Designing an antibody Fv against cold shock-like protein CspD

The target is cold shock-like protein CspD from Gammaproteobacteria: MATGTVKWFNNAKGYGFILPDEGIDDLFAHYSTISMDGYKTLKAGQPVSFEVEPGDKGLHAVNITVTEEAMA

The starting Fv, numbered sequentially along each chain: VH: EVQLVESGGGLVQPGGSLRLSCAASGFTSGFATIHWVRQAPGKGLEWLGEIQTDFGDIDYADSVKGRFTISADTSKNTAYLQMNSLRAEDTAVYYCARAVISSSLKLEVYWGQGTLVTVSS VL: DIQMTQSPSSLSASVGDRVTITCRASQDVSDWLAWYQQKPGKAPKLLIYSASSLESGVPSRFSGSGSGTDFTLTISSLQPEDFATYYCQQYLGTTDTFGQGTKVEIK

The predicted pose of the binder on its target:
């Protein structure tokens, strides 16, 4: 389980990239790997947790969950 | 069978408006994007914009922002291109295309056969 | 918008020739690049995606290479059915853009 921040996500195309908190390279993020109900999109700056998998053209983020900040 | 059919093309005067439709059939449900692409006679392909049909997220090319509007009606499996303030240089064949990028990065794209728009006095 | 510049804009070649078409992006598009073939009166047909991946049903004489800003489509042995106009298209980020096209004519 890794954490990071959404670099950008194009909602019309259904993909984008995540900046991991640890490591160097951006991770590819596809809408089908987002583990949330309803509209499966991300926004730049959102904190996320995910698993890292090797993909055809580099590392991919999978099982992506938006990390909600607690509201107090 | 996967099909996209454009309609609504025709002759229109400069300054006029026209609405094109792109009806999709034979697709399984899923996250997909409808693109509009035009081609002036004897010229290359020009991307105009795209819409994610389920949730309505839209991108436009800079060249058509403010004059063209993309929309969709998911109950009819149809995307629309509303063209306003038409000029002679908007004369072209207008294609729609449905594109999907899979989680394994495979690109799947299907094109319609196009509809001709002629802007002339 | 990312500008895509193709070279040459047209060429003439004989059946059996090796044909090379190049495409340059104004900024890094990684390998998010497709090549299309279009014949007169027809919609474009996808040949190559992800810069070098051959679409199903496309003959193996077509190949793509490159990444970043410089890309090449190669036809290893031109056939009579290959005369057409070829377009590159980048699909990274929020917009897509096409090159201006390369018309391949048979001598």
């Amino acid at each position: 389980m890794a954490t990071g921040t959404v670099k950008w996500f194009n909602n019309a195309k259904g993909y984008g990239f995540i900046l991991p908190d640890e490591g160097i390279d951006d991770l590819f993020a596809h809408y089908s790997t987002i583990s949330m109900d309803g509209y499966k999109t991300l926004k730049a700056g959102q904190p996320v947790s995910f698993e890292v998998e090797p993909g055809d053209k580099g590392l991919h983020a999978v099982n992506i969950t938006v990390t909600e900040e607690a509201m107090a | 069978e996967v099909q996209l059919v454009e309609s609504g093309g025709g002759l229109v005067q400069p300054g006029g408006s026209l609405r094109l439709s792109c009806a999709a059939s034979g697709f399984t449900s899923g996250f997909a994007t409808i693109h509009w692409v035009r081609q002036a006679p004897g010229k290359g392909l020009e991307w105009l914009g795209e819409i994610q049909t389920d949730f309505g997220d839209i991108d436009y090319a800079d060249s058509v922002k403010g004059r063209f509007t993309i929309s969709a009606d998911t109950s009819k499996n149809t995307a629309y291109l509303q063209m306003n303030s038409l000029r002679a240089e908007d004369t072209a064949v207008y294609y729609c295309a449905r594109a999907v990028i899979s989680s394994s990065l495979k690109l799947e794209v299907y094109w319609g056969q196009g509809t001709l728009v002629t802007v002339s006095s | 918008d990312i500008q895509m510049t193709q070279s040459p804009s047209s060429l003439s070649a004989s059946v059996g020739d090796r044909v090379t078409i190049t495409c340059r992006a104004s900024q890094d598009v990684s390998d998010w690049l497709a090549w299309y073939q279009q014949k007169p009166g027809k919609a474009p047909k996808l040949l190559i995606y992800s810069a070098s991946s051959l679409e199903s049903g496309v003959p193996s004489r077509f190949s793509g290479s490159g990444s970043g800003t410089d890309f090449t489509l190669t036809i290893s042995s031109l056939q009579p059915e290959d005369f057409a106009t070829y377009y590159c298209q980048q699909y990274l980020g929020t917009t897509d853009t096409f090159g201006q096209g390369t018309k391949v004519e048979i001598k």

All structures and outcomes here are computed predictions of the interface, not measurements.

The first mutant is heavy D57E/L105Y. Heavy D57 lies against target N11 and A12 and hydrogen bonds to Y39, while heavy L105 rests on target F28, K57 and H60. The pair is predicted to be harmless, ranking about level with the starting design, which remains the parent. Glutamate loses the hydrogen bond, tyrosine keeps leucine's partners, and light S50 now presses on target K57. Both sites seem to tolerate a larger, related side chain, though opposing effects could cancel.

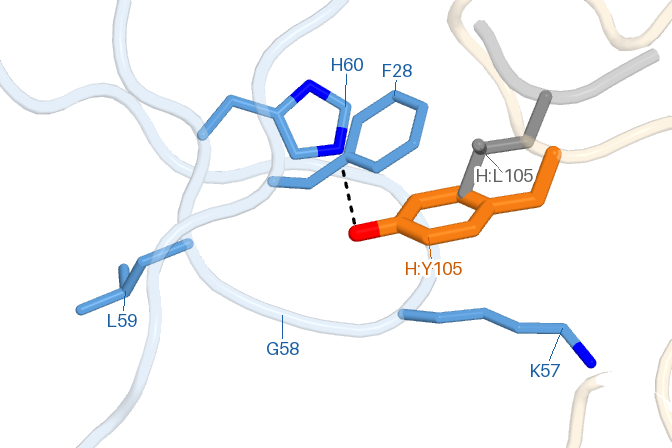
Heavy L105Y beside target F28, K57 and H60, with the old side chain gray, the new one orange and target residues blue. Only one of the repeated predictions is pictured each time, with dashes for its possible hydrogen bonds; the text follows the consensus of the predictions, so the two can differ.

Heavy D57K/light G93V reverses the charge beside target N11, A12 and Y39 and replaces a glycine whose backbone hydrogen bonds to target N10 and K13. Predicted binding is weaker, and the parent stays. The complex cannot be modelled reliably, so the new contacts are unknown. Lysine may be unwelcome near target K13, or valine may crowd the loop.

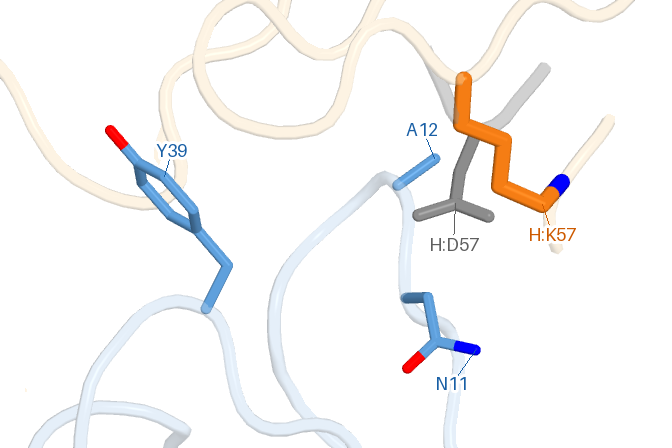
Heavy D57K with target N11, A12 and Y39.

Heavy S102E changes a CDR-H3 serine that only grazes target H30. The mutation is predicted to be helpful, and this mutant becomes the parent. Glutamate itself just brushes target F28 and H30, but heavy I101 now reaches target K13 and the light G93 backbone bonds to target Y15. The benefit may be indirect, with the neighboring loops settling into a better fit.

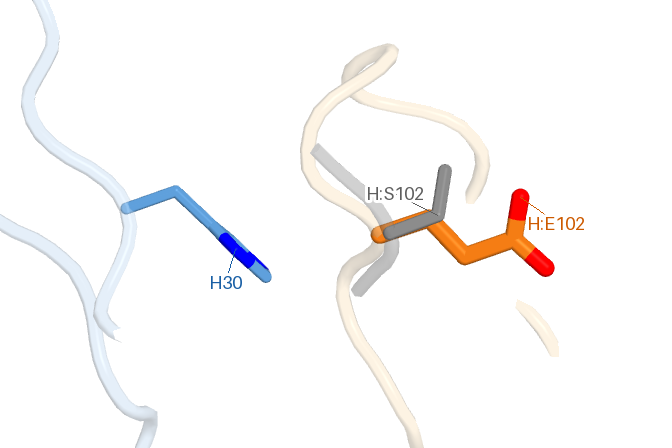
Heavy S102E with target H30.

In heavy Q52F/I58A, the glutamine being replaced sits against target A12, and the isoleucine has no lasting contact with the target. This mutant ranks lower and is dropped. Its placement on the target is uncertain. A rigid ring may be too bulky beside A12, or losing isoleucine may loosen CDR-H2.

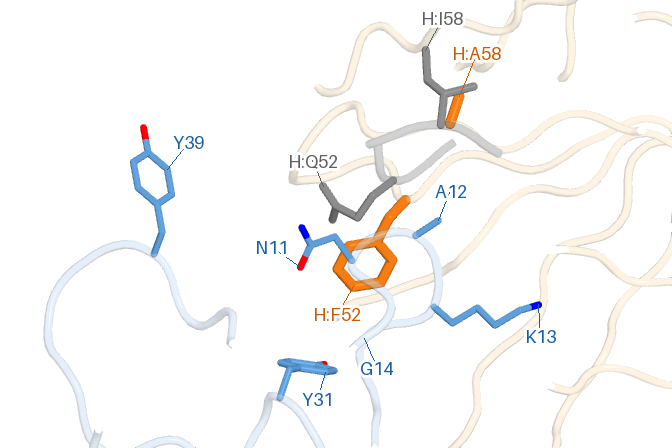
Heavy Q52F/I58A near target N11, A12, K13 and Y39.

Heavy F55Y/light T94S alters a ring that leans on target Y39 and a threonine that skims target N10 and K13. The mutant is predicted to bind more tightly, and both mutations carry forward. The new residues have the same partners as the old, so the contacts do not explain the gain or show which mutation supplies it.

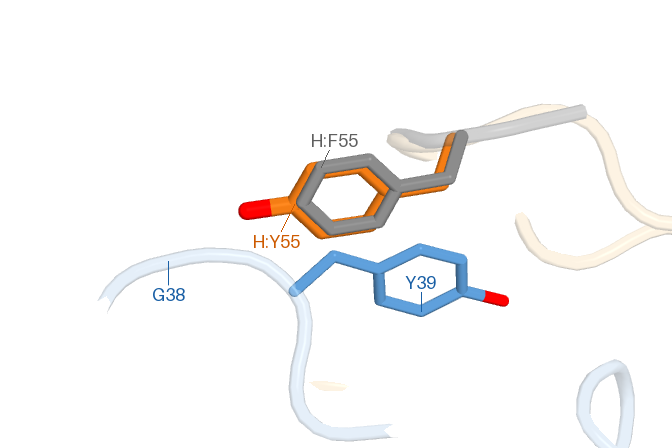
Heavy F55Y with target G38 and Y39.

Heavy E102Q/light L92F removes the charge near target F28 and H30 and puts a ring in place of the leucine on target W8. Together they are predicted to be harmful, so the parent is retained. Both positions keep their partners, but heavy I101 loses target K13, a contact that arrived with E102. That hints at a role for the charge, although phenylalanine could also fit poorly against W8.

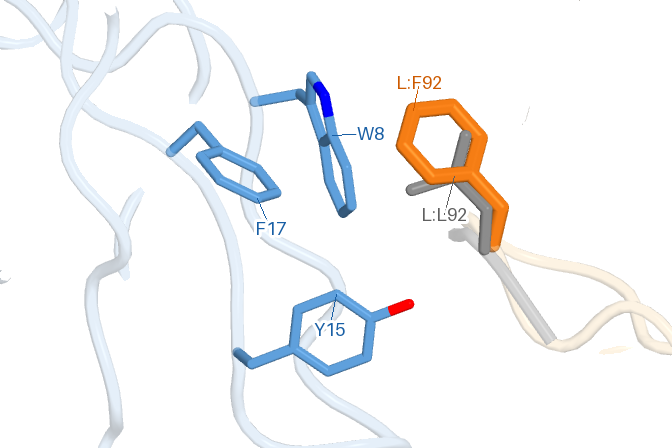
Light L92F with target W8, Y15 and F17.

Next comes heavy T33H/E50G. Heavy T33 hydrogen bonds to the backbone of target A12, and heavy E50 lies against A12 and K13, forming a salt bridge with the lysine. Predicted binding is much weaker, and neither mutation is kept. No dependable binding geometry emerges. Glycine cannot pair with a charge, and histidine is probably too large to reproduce threonine's bond, so the hold on this target loop may suffer on both counts.

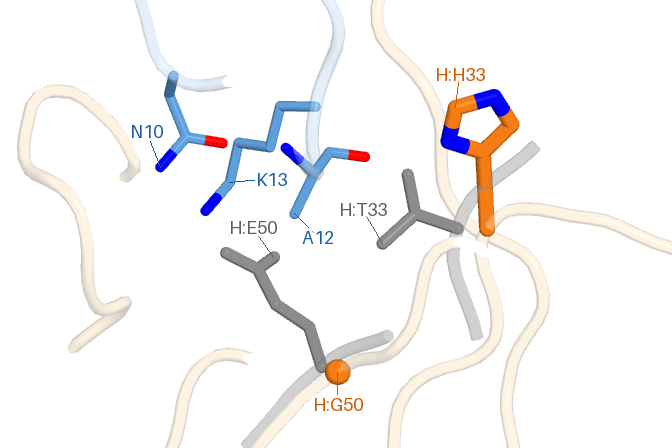
Heavy T33H/E50G, overlaid on the parent's pose, with target N10, A12 and K13.

Heavy F31S/light Y91I replaces two aromatic residues. Heavy F31 covers target A12, K13, G14 and Y31, and light Y91 makes a backbone hydrogen bond with target Y15. The mutant ranks far lower and is set aside. The model cannot settle on a position for it. Serine would leave much of phenylalanine's broad patch bare, and isoleucine may reshape CDR-L3, but their effects cannot be separated.

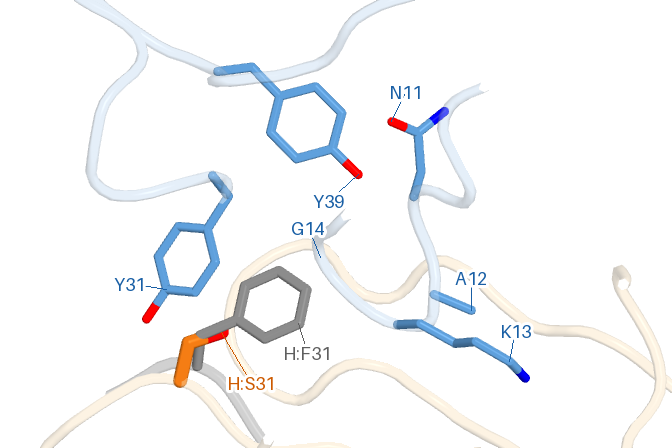
Heavy F31S with target A12, K13, G14 and Y31.

Heavy S103K/light T95V changes a serine that touches target H30 and shares a backbone hydrogen bond with it, along with a threonine at the fringe of target K13. Predicted binding is stronger, making this the new parent. Lysine preserves the H30 contacts and extends to target T33. Valine stays peripheral, but its neighbor, light S94, gains a hydrogen bond to target N10. Either the longer reach or a small shift in CDR-L3 could account for the improvement.

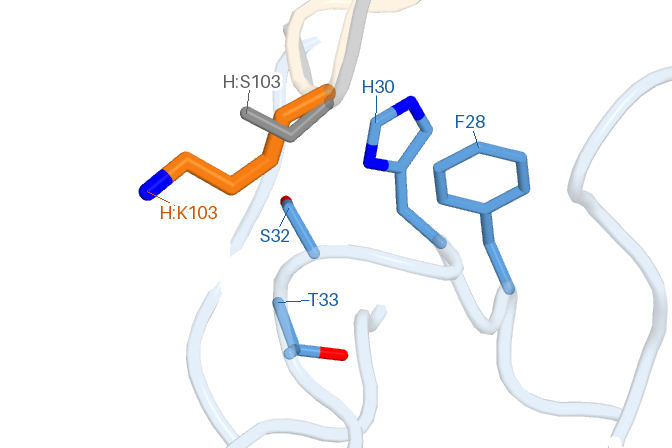
Heavy S103K with target F28, H30, S32 and T33.

Heavy E50S alters only the glutamate that contacts target A12 and pairs with K13. It is predicted to be very harmful, and the parent keeps E50. Serine, short and uncharged, makes no steady contact with the target. With no second mutation involved, this is good evidence that the salt bridge and the packing around it anchor the modelled interface.

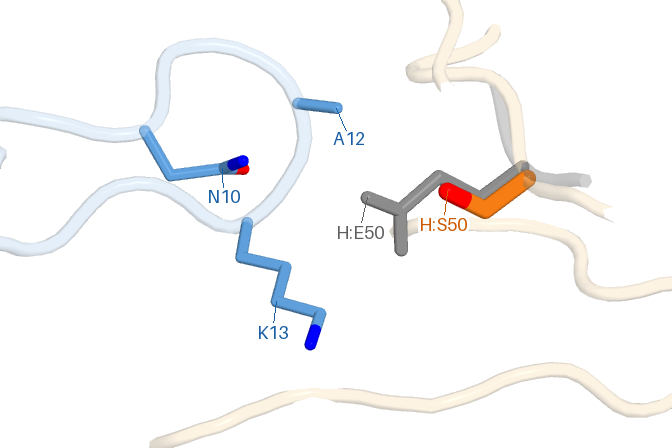
Heavy E50S with target N10, A12 and K13.

Heavy E50S/D57L combines that substitution with leucine in place of the aspartate that touches target N11, A12 and Y39 and hydrogen bonds to Y39. The mutant is predicted to bind far more weakly and is discarded. Its structure is too uncertain for contacts to be read. E50S alone causes a large drop, so we learn only that leucine does not rescue it.

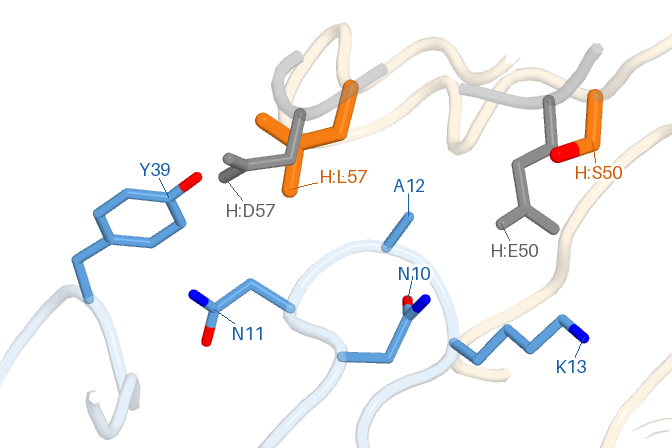
Heavy E50S/D57L with target N10, N11, A12, K13 and Y39.

Heavy L105E/light Y91H swaps the leucine currently on target F28 and K57 and the tyrosine with a backbone bond to target Y15. It ranks lower, leaving the parent unchanged. Glutamate touches target F28 and hydrogen bonds to H60 but leaves K57, while histidine keeps the Y15 bond. Heavy I101 trades target K13 for F28, light G93 loses its bond to target Y15, and light S94 gains one to target K13. A charge may suit the aromatic F28 surface poorly, or the smaller ring may disturb CDR-L3.

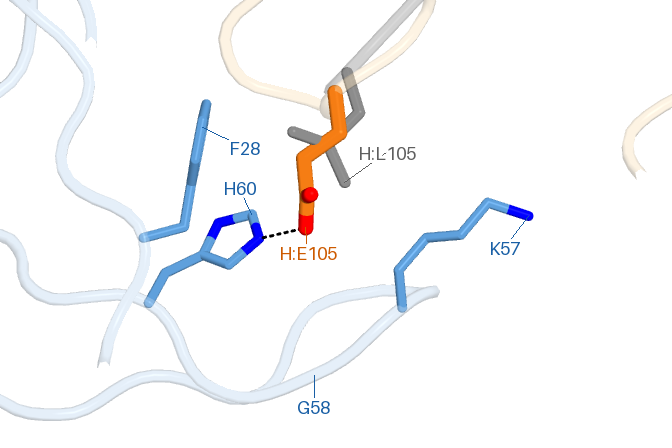
Heavy L105E with target F28, K57 and H60.

Heavy Y55M/light S50Q exchanges the ring on target Y39 and a serine with a backbone hydrogen bond to target K57. The pair is predicted to be helpful and passes into the parent. Both interactions persist, while heavy D57 packs less against target Y39 and heavy K103 lets go of target T33. The contacts offer no clear reason for the gain, though flexible methionine evidently can stand in for a ring here.

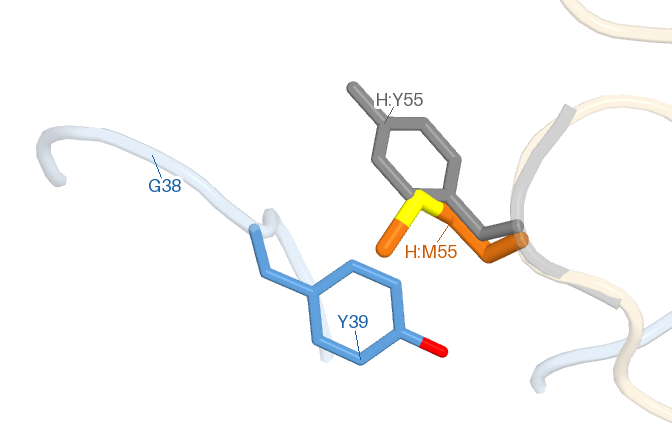
Heavy Y55M with target G38 and Y39.

Heavy M55Y/L105G restores tyrosine against target Y39 and removes the side chain lying across target F28, K57 and H60. Predicted binding is far weaker, so the parent stands. Tyrosine still meets Y39, and the heavy D57 and K103 contacts just lost return, but glycine scarcely reaches F28. Light Q50 now leans on target K57 without its hydrogen bond. Since earlier parents carry Y55, the space left by leucine is the likelier cause.

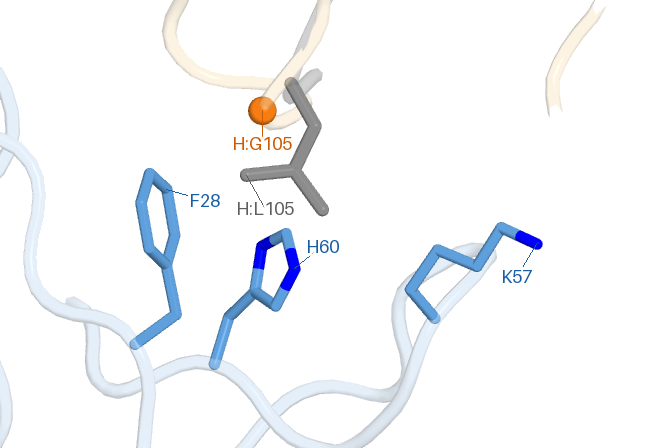
Heavy L105G with target F28, K57 and H60.

Light D31G/G93P changes the aspartate that forms a salt bridge with target K57 and the glycine whose backbone now bonds to target K13 and Y15. This combination is predicted to be strongly harmful and is not adopted. The salt bridge disappears, and proline only brushes target N10 and K13. Light Q50 and S94 lose their bonds to target K57 and N10, and heavy I101 leaves target K13. Proline restricts the backbone and has no amide hydrogen, which could compound the loss of charge pairing.

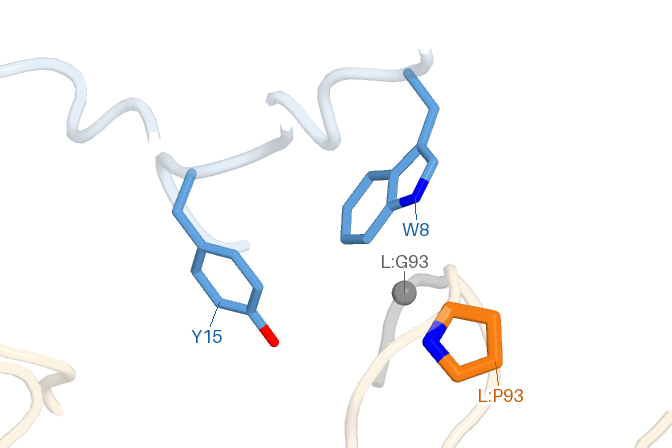
Light G93P with target W8 and Y15.

Heavy K103M/light G93N replaces the lysine on target H30 and, again, the glycine bonded to target K13 and Y15. The mutant is predicted to bind more weakly, and the parent carries on. Methionine holds H30 and reaches target T33, so touching T33 is no guarantee of improvement. Asparagine meets target W8 and keeps the K13 bond but loses Y15, while light S94 switches its bond from target N10 to K13. The loop may need glycine's compactness, although every substitution tried there has a companion mutation.

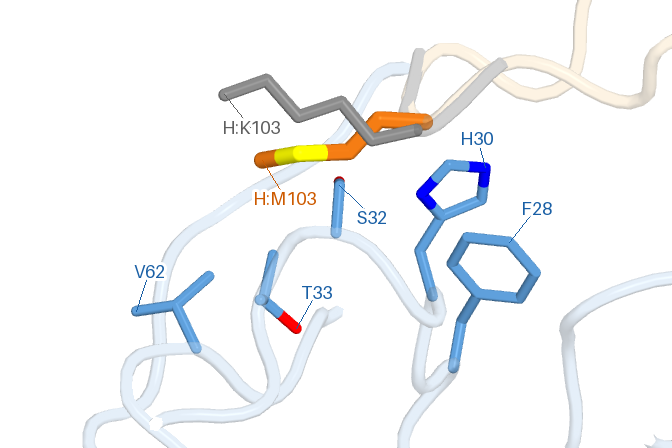
Heavy K103M with target H30, S32 and T33.

Heavy Q52M puts a nonpolar side chain in place of the glutamine against target A12. It ranks lower and is left out. Methionine contacts target A12 and Y39, and heavy F31 gains a backbone bond to target Y31, but heavy D57 shifts its hydrogen bond from target Y39 to N11. As the earlier phenylalanine also suggests, a hydrophobic group may fit this polar neighborhood less well than an amide.

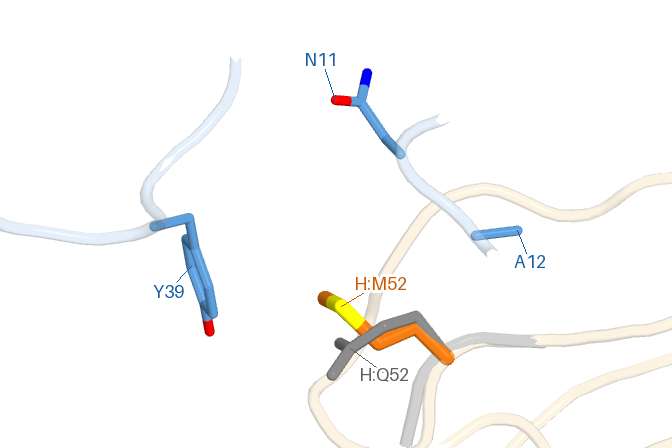
Heavy Q52M with target N11, A12 and Y39.

Light Y91F removes just the hydroxyl from the tyrosine with a backbone bond to target Y15. Predicted binding is much weaker, and tyrosine stays. That bond survives, yet heavy F31 loses target A12, and both heavy I101 and light G93 lose contacts with target K13. The hydroxyl may help organize the surrounding loops, which would fit the large drop in the isoleucine mutant and the milder one with polar histidine.

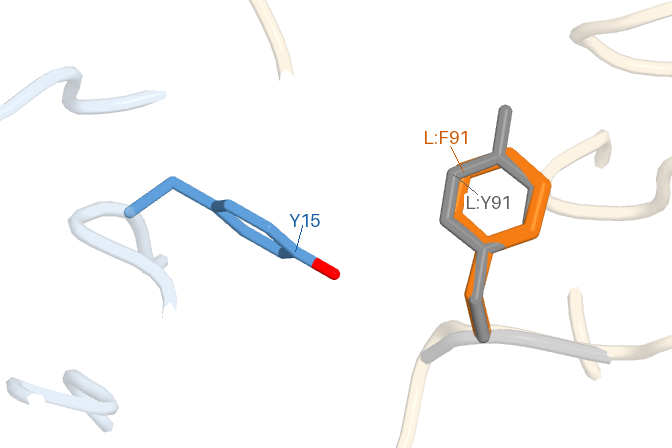
Light Y91F with target Y15.

The best design overall carries heavy F55M/S102E/S103K and light S50Q/T94S/T95V. It ranks far higher than the start, and its predicted interface is of moderate confidence.

Its sequence is: VH: EVQLVESGGGLVQPGGSLRLSCAASGFTSGFATIHWVRQAPGKGLEWLGEIQTDMGDIDYADSVKGRFTISADTSKNTAYLQMNSLRAEDTAVYYCARAVIEKSLKLEVYWGQGTLVTVSS VL: DIQMTQSPSSLSASVGDRVTITCRASQDVSDWLAWYQQKPGKAPKLLIYQASSLESGVPSRFSGSGSGTDFTLTISSLQPEDFATYYCQQYLGSVDTFGQGTKVEIK

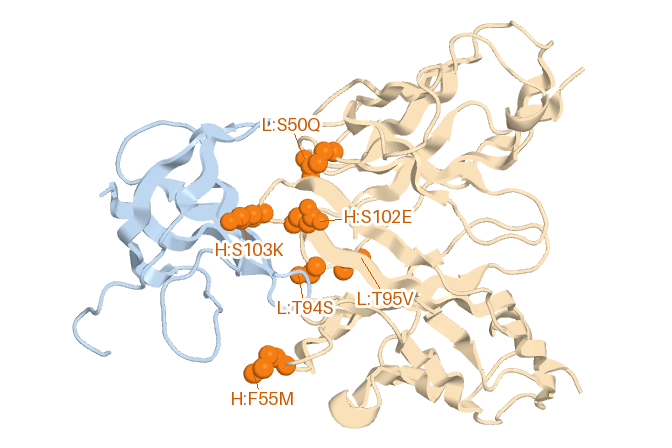
The final complex, with the target pale blue, the binder pale orange and side chains that differ from the start shown as orange spheres.

The predictions favor a binder that meets the target's lysines with acids: heavy E50 and light D96 at K13, and light D31 at K57, supported by hydrogen bonds from light Q50 and S52. Around target N10 to A12 they favor polar side chains, namely heavy T33, Q52, D57 and D59 and light S94. The target's exposed rings are covered by hydrophobic groups, with heavy F31 on Y31, heavy M55 on Y39, heavy I101 on Y15, heavy L105 on F28, light L92 on W8, and light W32 across Y15, F17 and F28. Beside target H30, heavy E102 and K103 are preferred.

Single mutations give the firmest guidance: keep the acid at heavy 50, the amide at heavy 52 and the tyrosine hydroxyl at light 91, and choose glutamate over serine at heavy 102. Paired mutations argue more tentatively against shrinking heavy F31 or L105, removing the charge of light D31, or adding a side chain at light G93. Extra contacts are not enough in these predictions when they displace the hydrogen bonds already in place.